# Mutating an antibody Fv against a bacterial KTSC domain-containing protein

The starting design is an antibody Fv whose heavy chain (HC) and light chain (LC) both rest on the target, a bacterial KTSC domain-containing protein. Every structure and outcome here is a computed prediction, and none has been measured.

Target sequence: MERYKNLSGDSGVTAFEIGPDSITVRFNTGATYLYNIQSAGTGNIEKMQALANRGQGLNSYISRITRKMYAKKY

Starting design: VH: QVQLQQSGPELVRPGVSVKISCKGSGYTFTKHLMHWVKQSHAKSLEWIGVFYAGIDDINYNQKFKGRATMTVDKSSSTAYMELARLTSEDSAIYYCARGGDNRELPLYMAYWGQGTSVTVSS VL: DIVLTQSPASLAVSLGQRATISCRASESVSDLGISFFNWFQQKPGQPPKLLISAVSNRASGVPARFIGSGSGTDFSLNIHPVEEDDTAMYFCQQKGSSTLTFGGGTKLEIK

Structure prediction before any mutation:
């Protein structure tokens, strides 16, 4: 997984991994979630991938829009 | 080099189905997305959907759901799109387009096939 | 679906001058300061080609004279200086909703 930059300094997201149709997100609680185009749709996946690469706004987007749209919880 | 080779022109009657192929080469087929796009002069470009061959994930434009069926053959690195119950409004050029690499965001339509012309006539 | 309205439908521009193509979205395609908005170029007899991603990021091999800008609902593509090779259809695309949509296209000709 790649380390999340956490540019705001207060995000609970610690790491992520971008796949072709997906993003996997790890939180500071140790919880890890897989989101893909089947569970969240293409628009949400691309937005989350872009926010992950930027290092800011990913947790906010998940909390507002995609929180329950995961394909798998670890 | 990435190449997408599509099947040849189709001339079909109204009410039947057409199945278009798109063979990918120069990359690992199961590690990239494949989009399908319709282009008609009357309606410009319309997105049909996207398929991820790695785990068979799929997302359709709601407008085409139930008429379009996207499938893949992983052994031949070939994507297929079948469109059912054709009318004259389905006469168009149909493209496959491969997603980008993870560095360029995977959902971009980065590489395009040459297009497949479908003509629906009585 | 988010409707993209391009203007003008066609334009003719003198060699070396500026071409401006506008695209308006029926609702915002921006969230958290990111706009999911692309431009494609399609030369006669060819498939579309990704020109600009994320509003302003030129795709590999695209000359600096192609400049994308905008936010929210209003986006533009500027081409300056226009060259003979720029004769093409130009399409905007949004990915801000679950369904990807394209604008109706703008034909650019060099007069």
């Amino acid at each position: 997984m790649e380390r999340y930059k956490n540019l705001s300094g207060d995000s609970g997201v610690t790491a992520f991994e971008i796949g072709p149709d997906s993003i996997t997100v790890r939180f500071n609680t140790g919880a890890t979630y897989l989101y893909n185009i089947q569970s969240a749709g293409t628009g949400n996946i691309e937005k989350m991938q872009a926010l992950a690469n930027r290092g800011q706004g990913l947790n906010s987007y998940i909390s507002r829009i995609t929180r329950k749209m995961y394909a798998k919880k670890y | 080099q990435v190449q997408l080779q599509q099947s040849g022109p189709e001339l079909v009657r109204p009410g039947v189905s057409v199945k278009i192929s798109c063979k990918g080469s120069g990359y690992t087929f199961t590690k990239h997305l494949m989009h399908w796009v319709k282009q008609s002069h009357a309606k410009s470009l319309e997105w049909i959907g996207v398929f991820y061959a790695g785990i068979d994930d799929i997302n359709y434009n709601q407008k085409f759901k139930g008429r379009a069926t996207m499938t893949v053959d992983k052994s031949s690195s070939t994507a297929y799109m079948e469109l059912a119950r054709l009318t004259s409004e389905d006469s168009a050029i149909y493209y496959c387009a491969r997603g980008g690499d993870n560095r360029e965001l995977p959902l971009y339509m980065a590489y395009w096939g040459q297009g497949t012309s479908v003509t629906v006539s009585s | 679906d988010i409707v993209l309205t391009q203007s003008p439908a066609s334009l003719a521009v003198s060699l070396g001058q500026r071409a401006t193509i506008s695209c308006r979205a029926s609702e915002s395609v921006s969230d958290l300061g990111i706009s999911f908005f692309n431009w494609f170029q399609q030369k006669p007899g060819q498939p579309p080609k990704l020109l600009i991603s994320a509003v302003s990021n030129r795709a590999s091999g695209v000359p600096a004279r192609f400049i994308g800008s905008g936010s929210g609902t209003d986006f533009s593509l500027n081409i300056h200086p226009v060259e003979e090779d720029d004769t093409a259809m130009y399409f905007c695309q949004q990915k801000g909703s679950s369904t990807l949509t394209f604008g109706g296209g703008t034909k650019l000709e060099i007069k």

Numbering runs sequentially along each chain. HC L33 and Y52 cover the target's P20–D21 loop, while HC P106 and L107 reach target I18, P20 and the helical stretch from T42 to Q49. CDR-L1 continues along that stretch, with LC F36 on target E46 and K47, and LC I34 and L32 around target L51. Salt bridges join LC D31 to target R64 and LC K95 to target E46. Each round mutates the baseline, the best design so far.

1. With HC Y52T and D57L, is the Fv predicted to bind less or more avidly than the baseline? Less avidly. HC Y52 covers target P20 and D21, and threonine has far less reach. HC D57 sits near the like charge of target D21, so removing it sounds attractive, but it also packs against target I37 and Q38. The variant has no reliable pose, so its contacts are unknown.

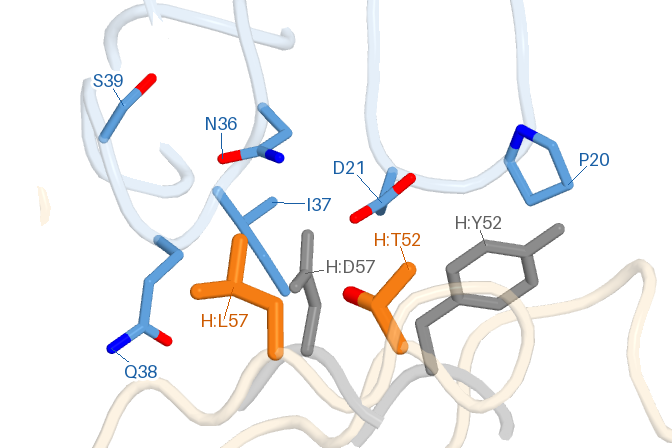
HC Y52T and D57L are laid onto the earlier pose near target P20, D21, I37 and Q38, with old side chains gray, new ones orange and target residues blue. These views use one predicted model apiece and draw its polar contacts as dashes; the text follows the consensus of the predictions, so the two can differ.

2. What follows for binding from HC D57S and Y108R with LC L32V and F36G? Predicted binding is reduced, and the complex cannot be placed with confidence. Arginine might suit target E46, which HC Y108 only grazes. But valine shortens LC L32, which lies against target L51, G57 and Y61, and glycine strips the LC F36 ring from target E46 and K47. Lost packing is one plausible cause.

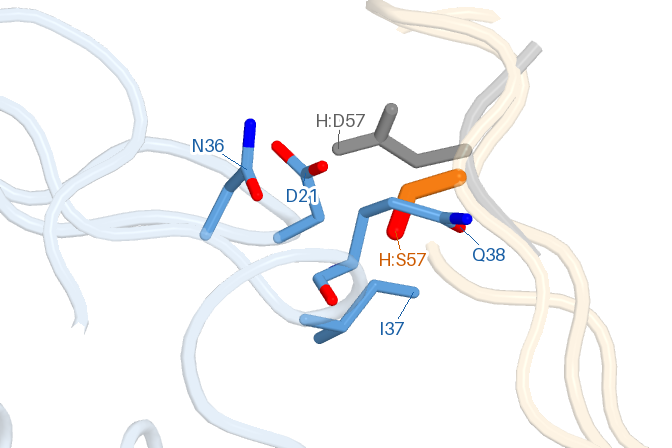
HC D57S is laid onto the earlier pose beside target D21, N36, I37 and Q38.

3. How would you describe the effect of HC L33I, N59R and L107R with LC F36S? Unfavourable: modelled binding suffers. HC L33 packs on the target's P20–D21 loop, HC N59 hydrogen-bonds to target T42, and HC L107 rests on target T42, I45 and E46. A charge beside I45 may be costly, as may shrinking LC F36, but no dependable pose emerges to tell us.

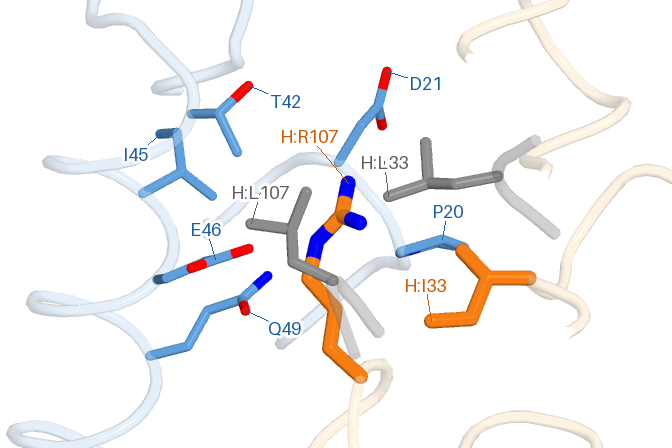
HC L107R and L33I appear with target P20, D21, T42, I45 and E46.

4. Do HC Y52V and N59L with LC D31A and L32Y make a stronger binder? No, it is predicted to be weaker, and its pose is uncertain. Alanine cannot keep LC D31's salt bridge to target R64, and leucine cannot supply HC N59's side-chain hydrogen bond to target T42. The packing residues HC Y52 and LC L32 change size too, so we cannot blame any one mutation.

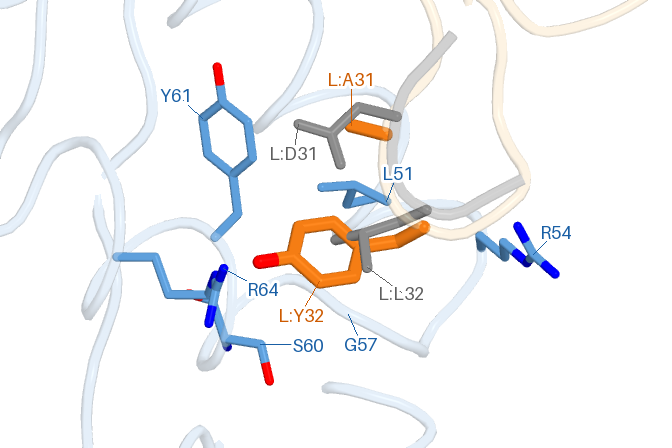
LC L32Y and D31A appear with target L51, R54, Y61 and R64.

5. Is binding preserved, improved or reduced following HC N102D with LC L32E, I34R and F36Y? Reduced, in the prediction, with no trustworthy pose. HC N102 hydrogen-bonds to the backbone of target I18, and aspartate lacks its amide donor. LC L32 and I34 both cover target L51, so charges here probably spoil a hydrophobic patch. The new LC R34 would also neighbour the like charge of target R54.

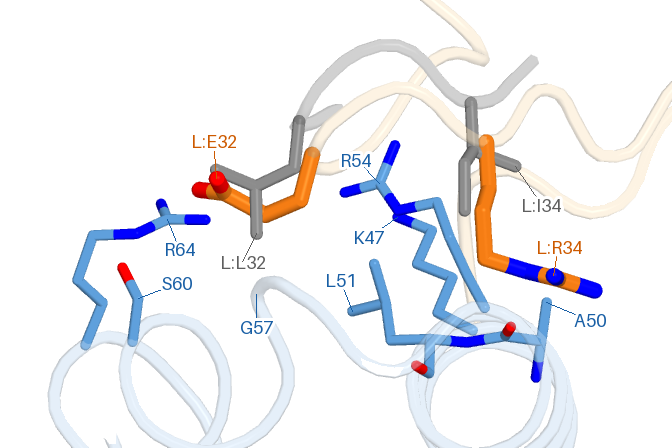
LC L32E and I34R are laid onto the earlier pose near target A50, L51 and R54.

6. Do LC I34G and F36M give a stronger or weaker binder than the baseline? Weaker, as modelled. LC I34 packs against target A50, L51 and R54, and glycine leaves no side chain for that job. Methionine replaces the ring on target E46 and K47 with a flexible chain. The pose is unresolved, though the emptied position 34 is a reasonable suspect.

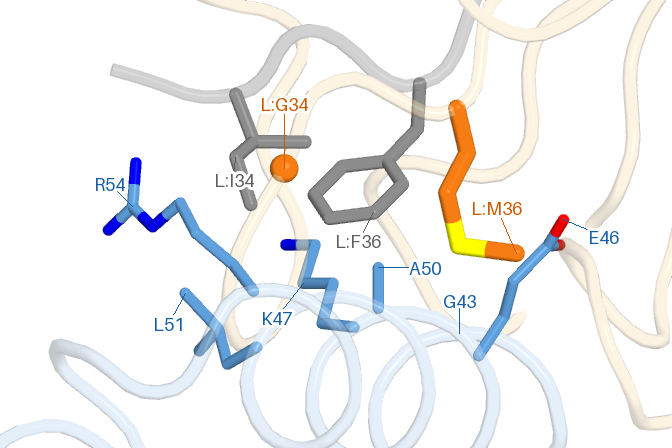
LC F36M and I34G are laid onto the earlier pose near target E46, K47, A50 and L51.

7. Should we expect HC P106R with LC F36L to bind less or more avidly? Far more avidly, and both mutations enter the baseline. LC L36 keeps target E46 and K47 and adds G43, perhaps because its branched shape fits the helix well. HC R106 keeps target P20 but gives up proline's contacts with I18 and Q49, and forms no salt bridge. Nearby, HC Y108 gains a hydrogen bond to target E46 and HC V50 meets target I37, while HC N59 leaves target T42. The interface seems to resettle, and the credit belongs to the pair.

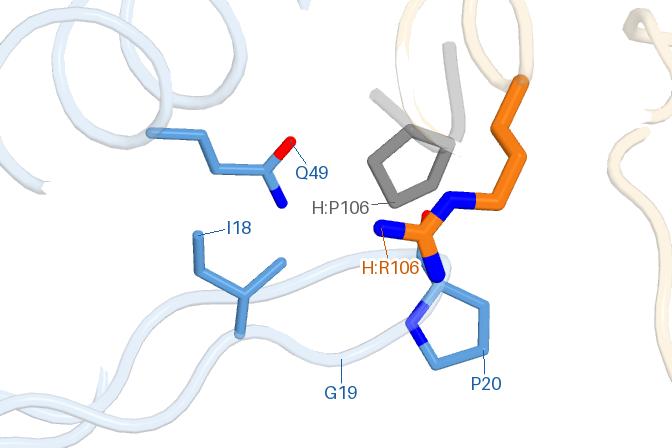
HC P106R appears with target I18, G19, P20 and Q49.

8. What is the consequence of HC I55R with LC S97H? Enhanced predicted binding, so both are carried forward. HC I55 only brushes target D21, whereas arginine packs against it and forms a salt bridge, plausibly offsetting the nearby negative charge of HC D57. LC H97 keeps serine's backbone hydrogen bond to target N44 and adds packing on N44 and I65. Either mutation could contribute.

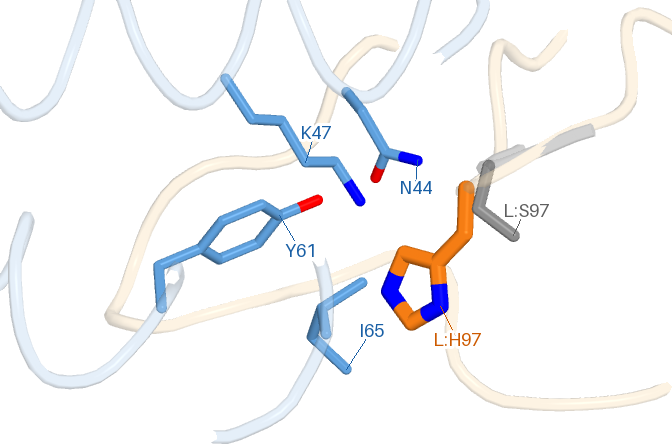
LC S97H appears with target N44, K47, Y61 and I65.

9. What effect do HC I58P and LC L32G have? A very unfavourable one on computed binding. LC G32 retains the backbone hydrogen bond to target R54 but loses leucine's packing on L51 and G57, suggesting that this bond alone is not enough. HC position 58 hardly meets the target before or after, yet proline may distort CDR-H2: HC R55 and D57 both stop packing on target D21.

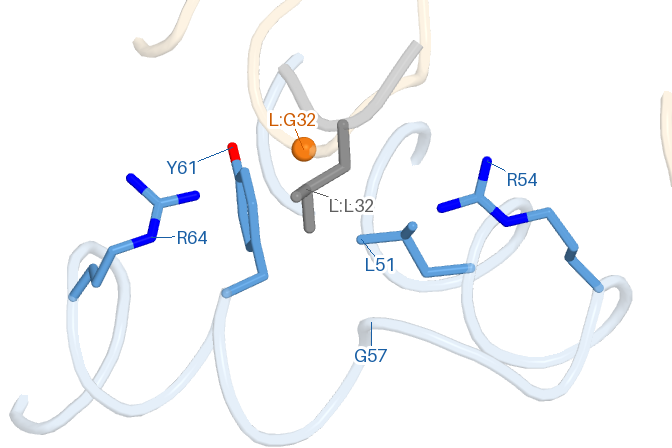
LC L32G appears with target L51, R54, G57 and Y61.

10. Is the variant with HC R55I and L107P and LC L32F and H97S a stronger binder? No, it is predicted to be much weaker, with no credible pose. The two reversions remove the salt bridge to target D21 and histidine's packing on target N44 and I65. Proline also constrains CDR-H3 where HC L107 meets target I45 and E46, and phenylalanine may be too bulky for LC L32's place beside target L51 and G57.

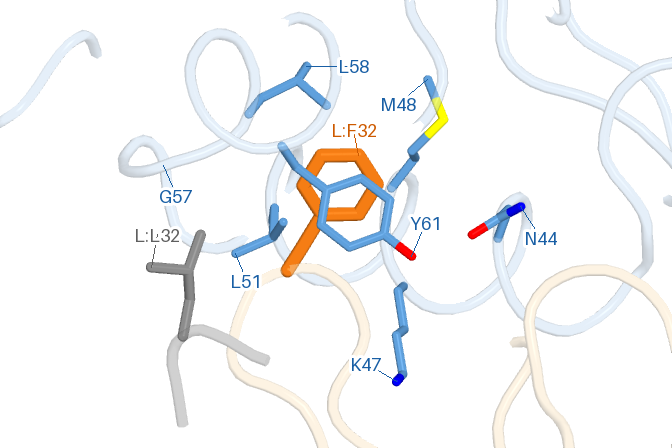
LC L32F is laid onto the earlier pose near target L51, G57 and Y61.

11. Do HC V50L and LC I34F preserve, improve or reduce binding? They sharply reduce it in the prediction. HC V50 packs on target I37, and LC I34 on target A50, L51 and R54. Both replacements are hydrophobic but larger, and both lose the branch next to the backbone. Crowding is a possible explanation, although the pose is too uncertain to show it.

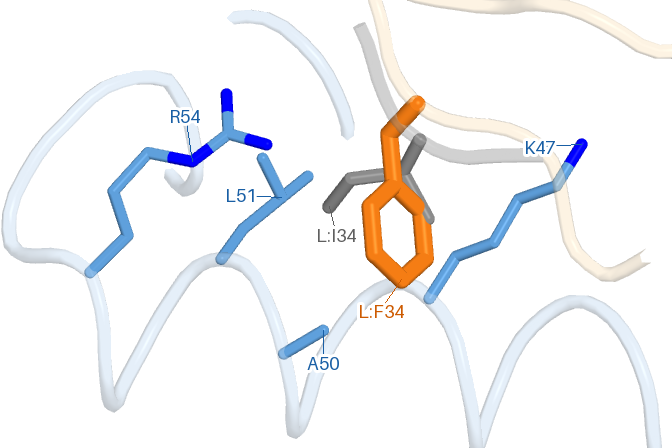
LC I34F appears with target K47, A50, L51 and R54.

12. With HC L107F and LC G33M, is the binder stronger or weaker? Neither: it is predicted to be about on par, and the baseline stands. HC F107 keeps target I45 and E46 and also reaches I37, T42 and Q49, so there appears to be room for a ring. LC M33, like glycine, only skims target R54. Among other shifts, HC R103 loses a salt bridge to target E2. Broader contact does not guarantee a better design.

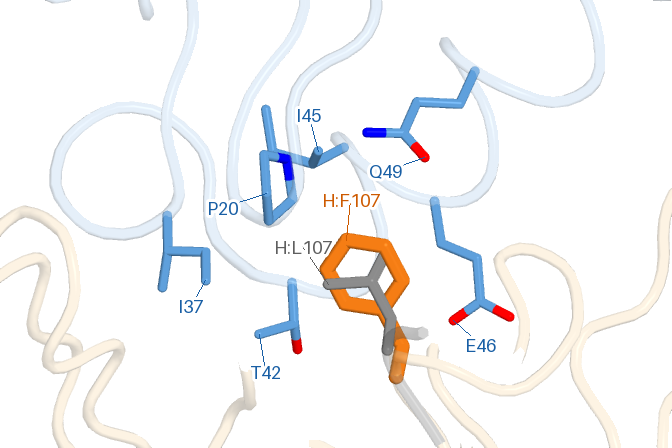
HC L107F appears with target I37, T42, I45, E46 and Q49.

13. Does HC R103G with LC F37L, H97S and S98T bind less or more avidly? More avidly, by prediction, and all four are kept. Glycine gives up HC R103's salt bridge to target E2 and hydrogen bond to target N53. LC S97 only grazes target N44 and I65, and LC L37 and T98 make no lasting contact. These local changes do not explain the gain. Elsewhere, HC I58 gains a backbone hydrogen bond to target Q38, HC L33 reaches target I37 and LC L32 packs on target Y61, while HC D57 loses hydrogen bonds to the target backbone. The benefit may be indirect.

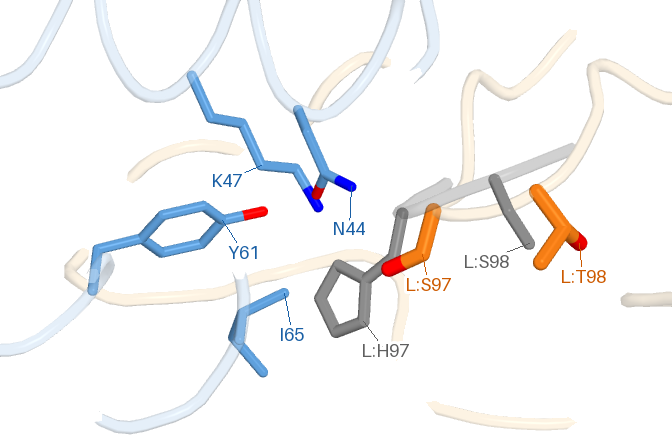
LC H97S and S98T appear with target N44, K47, Y61 and I65.

14. How would you sum up HC E104L with LC V29D? Predicted binding is essentially unaltered, so neither is kept. Leucine removes a negative charge near target E46 and turns a glancing contact into packing. LC D29 might have paired with target K47 but, like valine, stays at its fringe. Small gains and losses elsewhere may cancel.

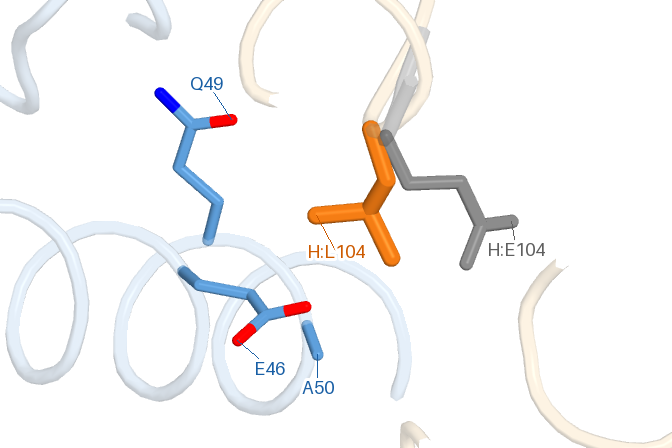
HC E104L appears with target E46, Q49 and A50.

15. How do HC R106Q and L107N affect binding? Very unfavourably, as computed. HC R106 packs on target P20, and HC L107 on target I45 and E46. Neither amide replacement holds a steady contact, and the Fv takes a different pose. This part of CDR-H3 probably helps anchor the complex through nonpolar packing, which the shorter amides supply poorly.

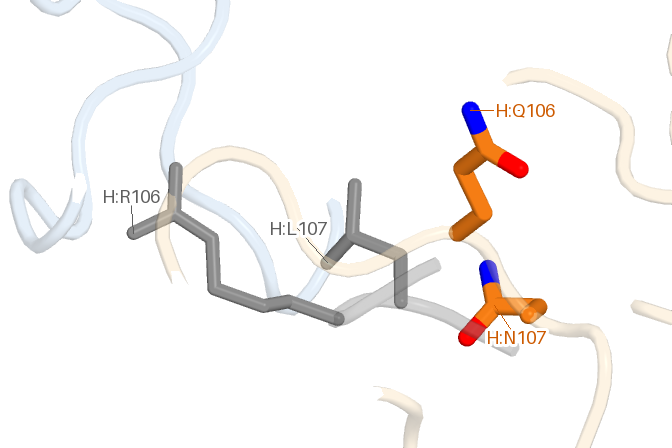
HC L107N and R106Q are shown with the old binder laid onto the new pose, and no target residue is close enough to draw.

16. Do HC A53P and E104L yield a stronger binder? No, a far weaker one is predicted. The pose changes, and HC position 104 now brushes target R3 instead of E46. HC position 53 has no steady contact as either residue. Because E104L is tolerated alongside LC V29D in round 14, suspicion falls on the proline, which may reshape CDR-H2 next to HC Y52.

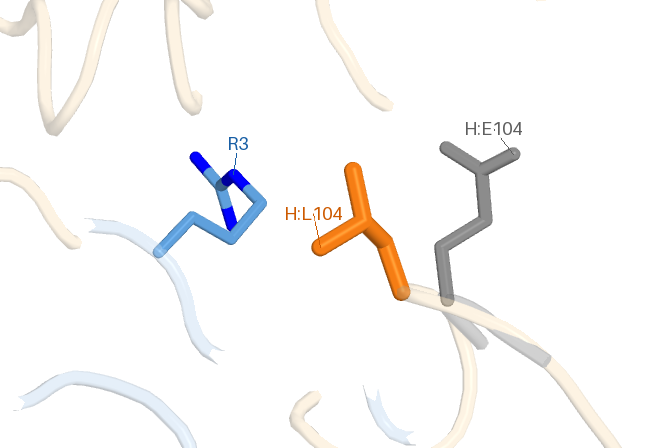
HC E104L appears near target R3, with the old binder laid onto the new pose.

17. Is binding preserved, improved or reduced by HC Y52F with LC L32I, I34P and G96S? Greatly reduced, in the model. HC F52 still covers target P20 and D21, and LC S96 remains marginal. The clearer change is in CDR-L1. LC I32 keeps target Y61 and reaches I65, but leaves L51 and G57, and its backbone hydrogen bond moves from target R54 to K47. LC P34 packs on target K47 and A50, losing L51 and R54. Uncovering L51 is a likely cost.

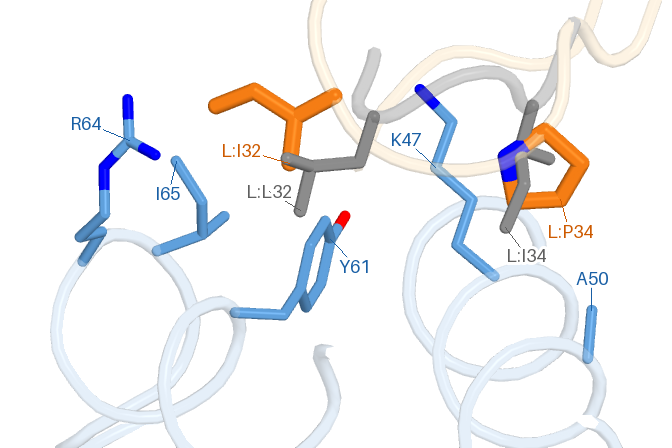
LC L32I and I34P appear near target K47, A50, Y61 and I65, with the old binder laid onto the new pose.

The best design overall comes from round 13. It carries HC I55R, R103G and P106R with LC F36L, F37L and S98T. It is predicted to bind far better than the start, with a confidently modelled interface.

Final design: VH: QVQLQQSGPELVRPGVSVKISCKGSGYTFTKHLMHWVKQSHAKSLEWIGVFYAGRDDINYNQKFKGRATMTVDKSSSTAYMELARLTSEDSAIYYCARGGDNGELRLYMAYWGQGTSVTVSS VL: DIVLTQSPASLAVSLGQRATISCRASESVSDLGISLLNWFQQKPGQPPKLLISAVSNRASGVPARFIGSGSGTDFSLNIHPVEEDDTAMYFCQQKGSTTLTFGGGTKLEIK

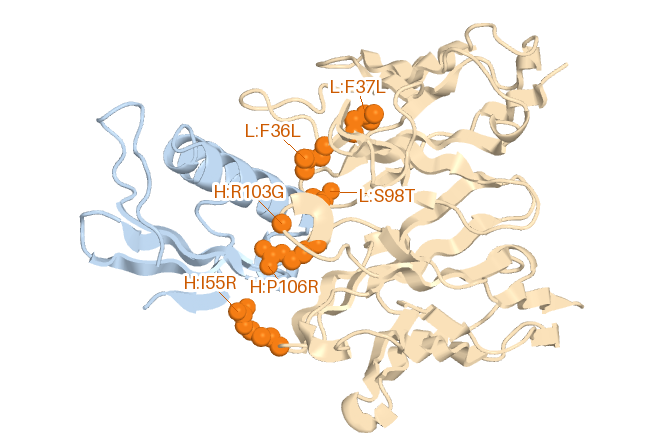
The whole final complex is shown with the target pale blue, the binder pale orange and the side chains that differ from the start as orange spheres.

So what does this target want? Since mutations always come in groups, the answers are inferences. The predictions favour aliphatic cover along its helical face: LC L32 and I34 around target L51, LC L36 on target G43, E46 and K47, and HC L107 on target I45, where phenylalanine is also tolerated. They favour a ring at HC 52 and arginine at HC 106 against target P20, with HC L33 and V50 on target I37.

Polar partners complete the predicted interface: LC D31 for target R64, LC K95 and HC Y108 for target E46, and HC I58 and N59 for hydrogen bonds at target Q38 and I37. HC R55 arrives in an improving pair, though its salt bridge to target D21 is not a firm feature of the final model.

The predictions argue against replacing LC L32 or I34, since every variant that does so loses ground. They also discourage polar or charged residues at HC 107 and new prolines in these loops. Removing HC D57 brings no gain in the combinations tried, despite the like charge beside it.